Scientist: The target is an ImmA/IrrE family metallo-endopeptidase from Lacticaseibacillus: MTNNDRDDIIPYLIHRYGSADPFKIAEQLNVDVRWTDLGGEVLGRTRNLFGQPIVMLDFSIRESLKKYFVMGHELGHVLLHADVGGYYKMVPHGDDRAEAQADAFGKELMIWLFQEDYGRLPDTYGDLVHAYGCPEM

The starting binder is a nanobody: QVQLVESGGGLVQAGGSLRLSCAASGSIGGINFTGWYRQAPGKQRELVATIFAGGFIFYADSVKGRFTISRDNAKNTVYLQMNSLKPEDTAVYYCRHKKYGFGGSDDYWGQGTQVTVSS

In silico complex, binder last:
């Protein structure tokens, strides 16, 4: 057994909170998740209000499976990017590092959610695109 | 490019306290979380405490209420305050910094510091 759930943070969170569902994890972390009109081009957004993280999700995805990837991506921002060190969000767009990190977090979380929902690993990345709206290449 | 140096380990009697430090050198931009891990002889390494860049903190159940993780960004240093130590806390303690990225993550581990709790 090469990895062990004890060394990886996403499996640790899943073990602690009982699910890879990003909406359930957000609830356990006391993240305020709101549905709003973000204009359709922006599907999710993370803000901080007086130290409280808030995730806003666009109404257009409320009944879509892609809400799972979008929520996972925003949860990545919540966990991985410092409110005080919010300069990752303010870094010039030349490297787009914070978005790449949130994407990687969301994709990894969706792999675990797929195992939870389907009882097996995804065969291809396309399985995650179909199941949870992970971004196509 | 990142070197992590743990310090603060040693021998202490049960009920005592120790404070571990993990000093980072080199470029630490983009580090998404820092964790303390421990490995006792003959056992697998286990997560003890972690602090995310977003400020969230998690502890293993076995140390919750006794250990406190903290960070001093000005010194690029993460601490583990260990109170009410028990013989079962005896282990080599490792600090880890992790950065998420496409196609893989950068993992940085220190060389470890020994903590021995005598009864």
């Amino acid at each position: 057994m090469t990895n062990n759930d004890r060394d990886d943070i996403i499996p640790y969170l899943i073990h602690r909170y009982g699910s890879a569902d990003p909406f359930k994890i957000a609830e356990q972390l006391n993240v305020d998740v709101r549905w709003t009109d973000l204009g359709g081009e922006v599907l999710g957004r993370t803000r901080n209000l007086f130290g409280q993280p808030i995730v806003m999700l666009d109404f257009s995805i409320r009944e879509s499976l892609k809400k799972y990837f979008v929520m996972g991506h925003e949860l990545g921002h919540v966990l991985l990017h410092a409110d005080v060190g919010g300069y990752y969000k303010m870094v010039p767009h030349g490297d787009d590092r914070a978005e790449a990190q949130a994407d990687a977090f969301g994709k990894e979380l969706m792999i675990w959610l797929f195992q939870e929902d389907y009882g097996r690993l995804p065969d291809t990345y396309g399985d995650l695109v179909h199941a949870y709206g992970c971004p196509e290449m | 490019q990142v070197q992590l140096v743990e310090s603060g380990g040693g021998l202490v009697q049960a009920g005592g306290s120790l404070r571990l430090s993990c000093a980072a050198s080199g470029s630490i931009g983009g580090i998404n979380f820092t964790g303390w891990y421990r490995q006792a002889p003959g056992k697998q390494r286990e997560l003890v405490a972690t602090i995310f860049a977003g400020g969230f903190i998690f502890y293993a159940d076995s140390v919750k209420g006794r250990f406190t993780i903290s960070r001093d960004n000005a010194k690029n240093t993460v601490y583990l305050q260990m109170n009410s130590l028990k013989p079962e806390d005896t282990a080599v303690y490792y600090c880890r910094h992790k950065k998420y990225g496409f196609g893989g993550s950068d993992d940085y581990w220190g060389q470890g510091t020994q903590v021995t709790v005598s009864s």

With each chain numbered sequentially, where do they meet?

Colleague: The structures and the effect of every mutation are computed, not measured. The site is mostly helical. The nanobody's CDR2 covers the target's Tyr12, Leu29 and Leu79, CDR1 and CDR3 meet its Leu80 and Gln101, and the framework reaches its Arg6 and Asp7.

Scientist: Binder Phe58, in CDR2, rests against target Tyr12, Leu13, Arg16, Tyr17 and Leu29. Is binding lower or higher after Phe58Ile?

Colleague: Much higher, by prediction, so this becomes the working design. Isoleucine keeps only Tyr12 and Arg16, but binder Phe56 gains target Val31, and binder Tyr100 gains target Ala104 and Glu108. A smaller hydrophobic side chain may let the whole nanobody settle better.

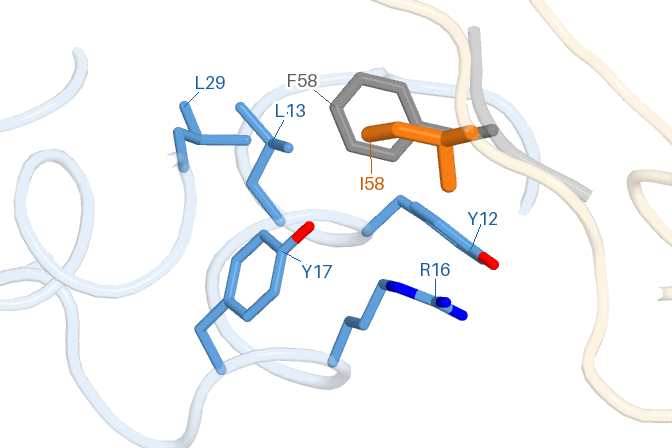
Phe58Ile beside target Tyr12, Leu13, Arg16, Tyr17 and Leu29, with the old side chain gray, the new one orange and target residues blue. These views use one predicted model apiece and draw its polar contacts as dashes; only those that persist from model to model count as bonds in the text.

Scientist: Binder Gly29, in CDR1, has no lasting target contact. Does Gly29Ser compromise recognition?

Colleague: No, predicted recognition improves, and the serine stays. It makes no steady contact either, though binder Tyr100 adds a hydrogen bond to the backbone of target Ala104. Serine might restrain the loop.

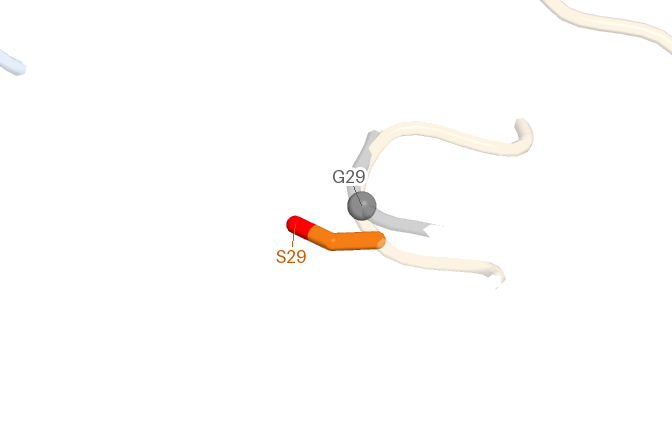
Gly29Ser, with no target residue near enough to draw.

Scientist: Binder Tyr100, in CDR3, now lies against target Ile10, Leu80, Ala104 and Phe105, and hydrogen-bonds to Gln101, Ala104 and Glu108. Does Tyr100His make the binder stickier?

Colleague: No, it is predicted to be far less sticky, with no reliable placement on the target. Histidine's smaller, more polar ring probably cannot cover that hydrophobic patch and reach Glu108.

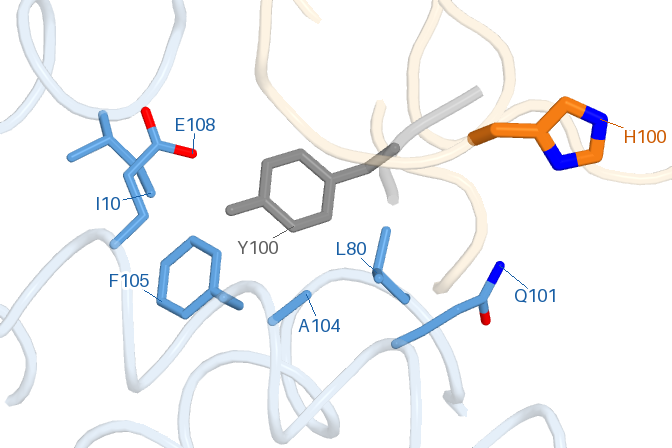
Tyr100His beside target Ile10, Leu80, Gln101, Ala104, Phe105 and Glu108.

Scientist: Starting again from that tyrosine and its contacts, is binding lower or higher after Tyr100Leu?

Colleague: Much lower, in the prediction. Leucine retains only target Leu80 and the bond from its own backbone to Gln101. Hydrophobicity alone seems insufficient without tyrosine's long ring and hydroxyl.

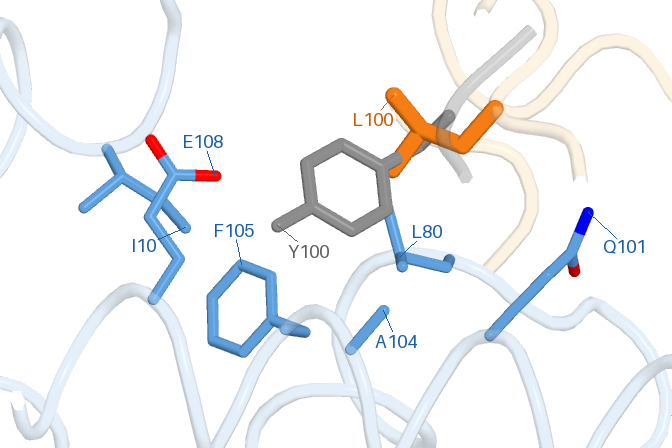
Tyr100Leu beside target Ile10, Leu80, Gln101, Ala104, Phe105 and Glu108.

Scientist: Binder Gly54, in CDR2, forms a backbone hydrogen bond with target Leu79. Binder Arg96, in CDR3, touches target Asp7 and bonds to its backbone. Do Gly54Ser and Arg96Tyr together compromise recognition?

Colleague: Yes, predicted recognition is badly compromised. Serine bonds to the backbone of target Val78 and Leu79, but tyrosine loses Asp7, and binder Asn32 loses its bond to target Leu80. Either crowding at 54 or losing the positive charge at 96 could be responsible.

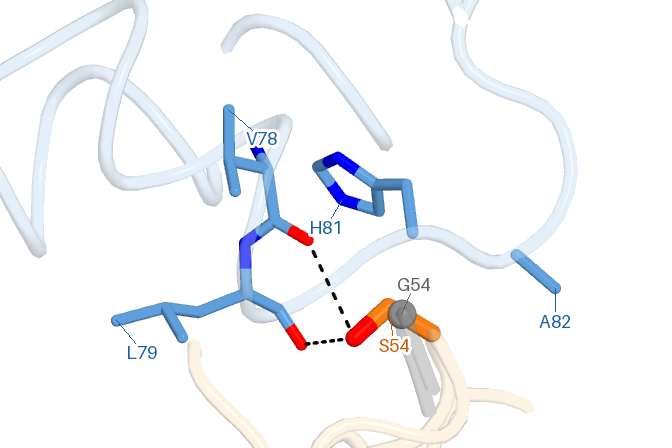
Gly54Ser beside target Val78, Leu79, His81 and Ala82.

Scientist: Binder Asn32, in CDR1, hydrogen-bonds to target Gln101 and the backbone of Leu80, while binder Ile58 contacts target Tyr12 and Arg16. Do Asn32Ser and Ile58Ser make the binder stickier?

Colleague: No, far less sticky, as modelled, and the complex has no dependable arrangement. Serine may be too short to bridge Asn32's partners, or too small and polar to replace Ile58.

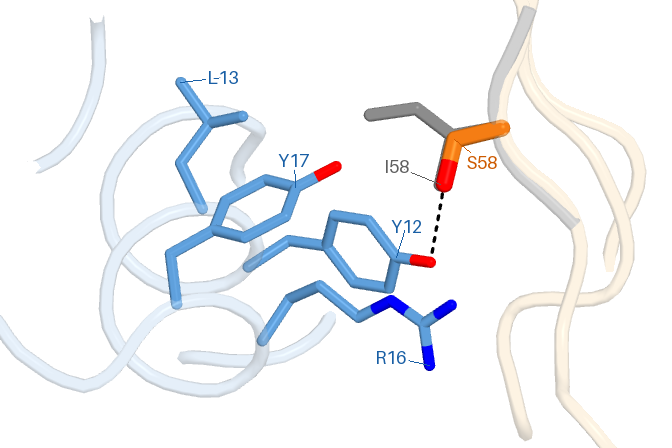
Ile58Ser beside target Tyr12, Leu13, Arg16 and Tyr17.

Scientist: Back to binder Tyr100, between the target's hydrophobic patch and Glu108. Is binding lower or higher after Tyr100Arg?

Colleague: Predicted binding is much lower, with no credible docking. Arginine could in principle pair with Glu108, but a flexible, charged chain is probably a poor substitute for the ring.

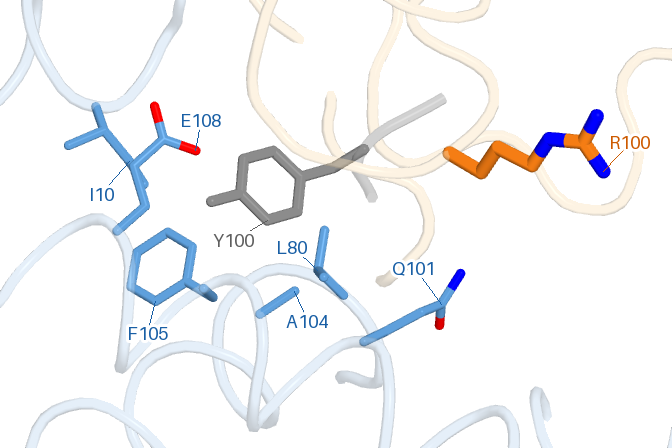
Tyr100Arg beside target Ile10, Leu80, Gln101, Ala104, Phe105 and Glu108.

Scientist: Binder Asn32 holds target Leu80 and Gln101, the backbone of binder Tyr59 in CDR2 bonds to target Arg16, and binder Arg96 meets target Asp7. Do Asn32His, Tyr59Gly and Arg96Tyr compromise recognition?

Colleague: Yes, severely, by prediction, and the binder's position becomes uncertain. The mutations could disturb three separate polar attachments, so none can be singled out.

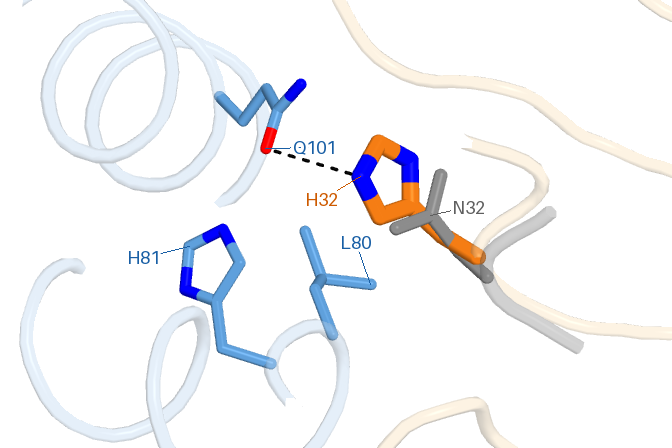
Asn32His beside target Leu80, His81 and Gln101.

Scientist: Binder Ile31, in CDR1, has no steady contact. Binder Phe56, in CDR2, covers target Leu29, Val31, Pro53, Val78 and Leu79. Do Ile31Val and Phe56Ile make the binder stickier?

Colleague: Yes, it is predicted to be stickier, and both join the working design. The valine stays off the target. Ile56 keeps Leu29, Val78 and Leu79, and binder Ala53 gains a backbone bond with Leu79. Less bulk may let CDR2 sit closer, though this design cannot separate the two mutations.

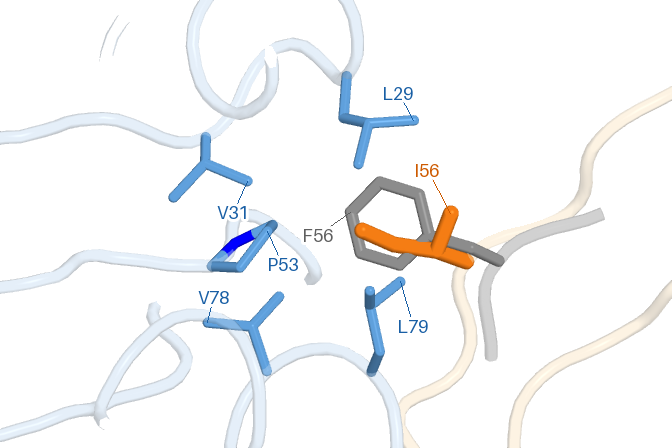
Phe56Ile beside target Leu29, Val31, Pro53, Val78 and Leu79.

Scientist: Besides that backbone bond, binder Ala53 in CDR2 touches target His81. Is binding lower or higher after Ala53Gly?

Colleague: Lower, as computed. The bond with Leu79 survives, but the His81 contact goes. Alanine's methyl group probably fills a small space and steadies the loop.

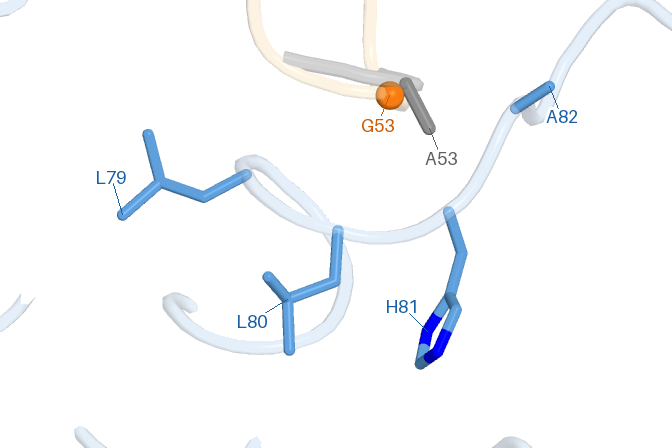
Ala53Gly beside target Leu79, Leu80, His81 and Ala82.

Scientist: Take that same Ala53, along with binder Gly103, which has no regular contact from CDR3. Does Ala53Gly with Gly103Phe compromise recognition?

Colleague: Yes, predicted recognition suffers. Gly53 adds a backbone bond with target Ala82 but again loses His81, and the phenylalanine finds no steady partner. The missing methyl may be explanation enough.

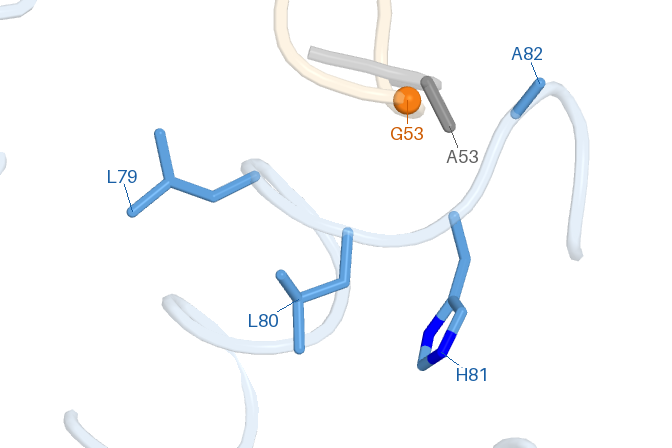
Ala53Gly beside target Leu79, Leu80, His81 and Ala82.

Scientist: Binder Ile56 sits on target Leu29, Val78 and Leu79. Does Ile56Phe make the binder stickier?

Colleague: No, less sticky, by prediction. The ring regains target Val31 and Pro53, but binder Ile58 loses target Leu29, suggesting that the bulk displaces a neighbor. With binder Val31 unchanged, this reversal shows that isoleucine itself helps at 56.

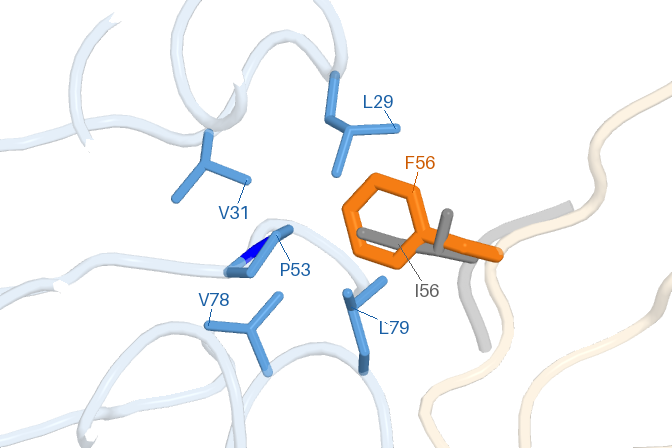
Ile56Phe beside target Leu29, Val31, Pro53, Val78 and Leu79.

Scientist: Binder Gly54 still pairs with the backbone of target Leu79. Is binding lower or higher after Gly54Arg?

Colleague: Far lower in the prediction, with no trustworthy binding position. Such close backbone pairing probably leaves little room for a side chain, which would also fit the earlier design containing Gly54Ser.

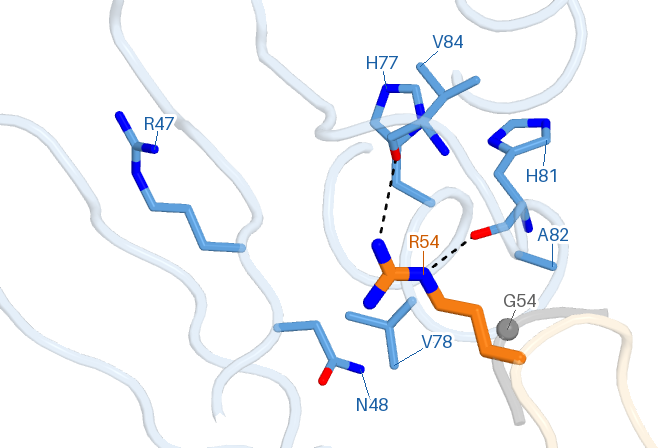
Gly54Arg beside target Arg47, Asn48, His77, Val78, His81, Ala82 and Val84.

Scientist: Binder Ile58 now contacts target Tyr12, Arg16 and Leu29, while binder Arg96 only grazes target Asp7. Do Ile58Val and Arg96Phe compromise recognition?

Colleague: Yes, predicted recognition falls sharply. Valine keeps only Tyr12, and phenylalanine has no stable contact. Valine may be too short, or the arginine's charge may matter near the target's aspartates even with little direct contact.

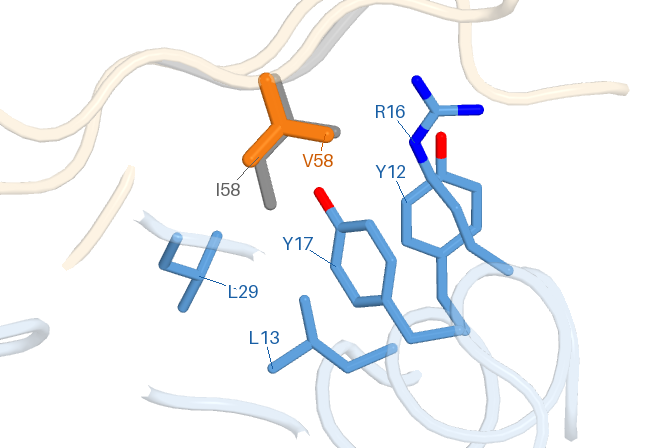
Ile58Val beside target Tyr12, Leu13, Arg16, Tyr17 and Leu29.

Scientist: In the binder's CDR1, Phe33 leans on target Ile9 and Gly30 has no steady contact. Neither does Lys98 in CDR3. Do Gly30Ser, Phe33Tyr and Lys98Phe make the binder stickier?

Colleague: Yes, it is expected to be stickier, and all three are kept. Tyr33 still meets Ile9, the other two stay off the target, and binder Tyr37 gains a hydrogen bond to the backbone of target Asp7. These contacts don't reveal which mutation helps.

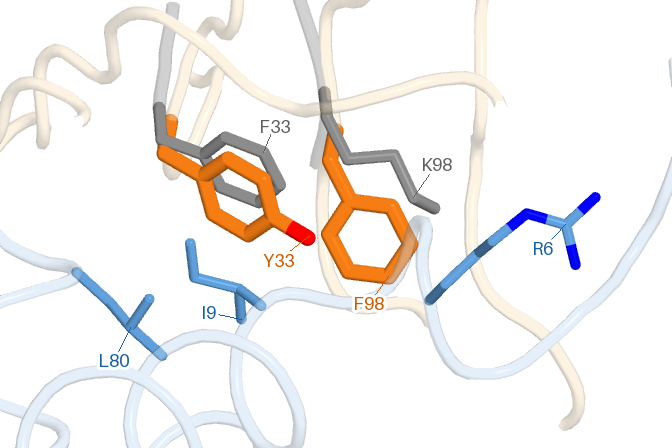
Phe33Tyr and Lys98Phe, with target Arg6, Ile9 and Leu80.

Scientist: Which design is best overall?

Colleague: That last one, predicted to bind far better than the start, with a confidently modelled interface. It carries Gly29Ser, Gly30Ser, Ile31Val, Phe33Tyr, Phe56Ile, Phe58Ile and Lys98Phe: QVQLVESGGGLVQAGGSLRLSCAASGSISSVNYTGWYRQAPGKQRELVATIFAGGIIIYADSVKGRFTISRDNAKNTVYLQMNSLKPEDTAVYYCRHFKYGFGGSDDYWGQGTQVTVSS

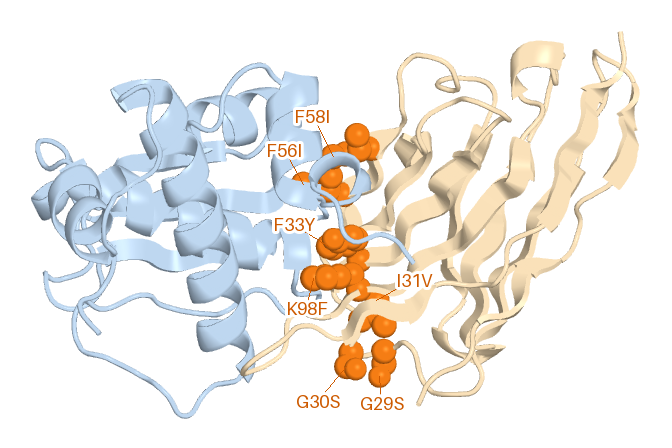
The final complex, with the target pale blue, the binder pale orange and side chains that differ from the start as orange spheres.

Scientist: So what does this target want from a binder?

Colleague: The predictions favor tyrosine at binder position 100, against target Leu80, Gln101 and Phe105. In CDR2 they favor alanine at 53 and glycine at 54, pairing with the backbone of target Leu79, and isoleucines at 56 and 58, covering target Leu79, Leu29, Tyr12 and Arg16. Aromatic rings at binder 33 and 52 cover target Ile9.

Binder Asn32, bridging target Leu80 and Gln101, and binder Arg96, beside target Asp7 and Asp8, also look worth keeping, though neither is ever changed alone. The predictions argue against histidine, leucine or arginine at 100, bulk at 54, glycine at 53, and phenylalanine at 56 or 58, where touching more of the target does not mean a better fit.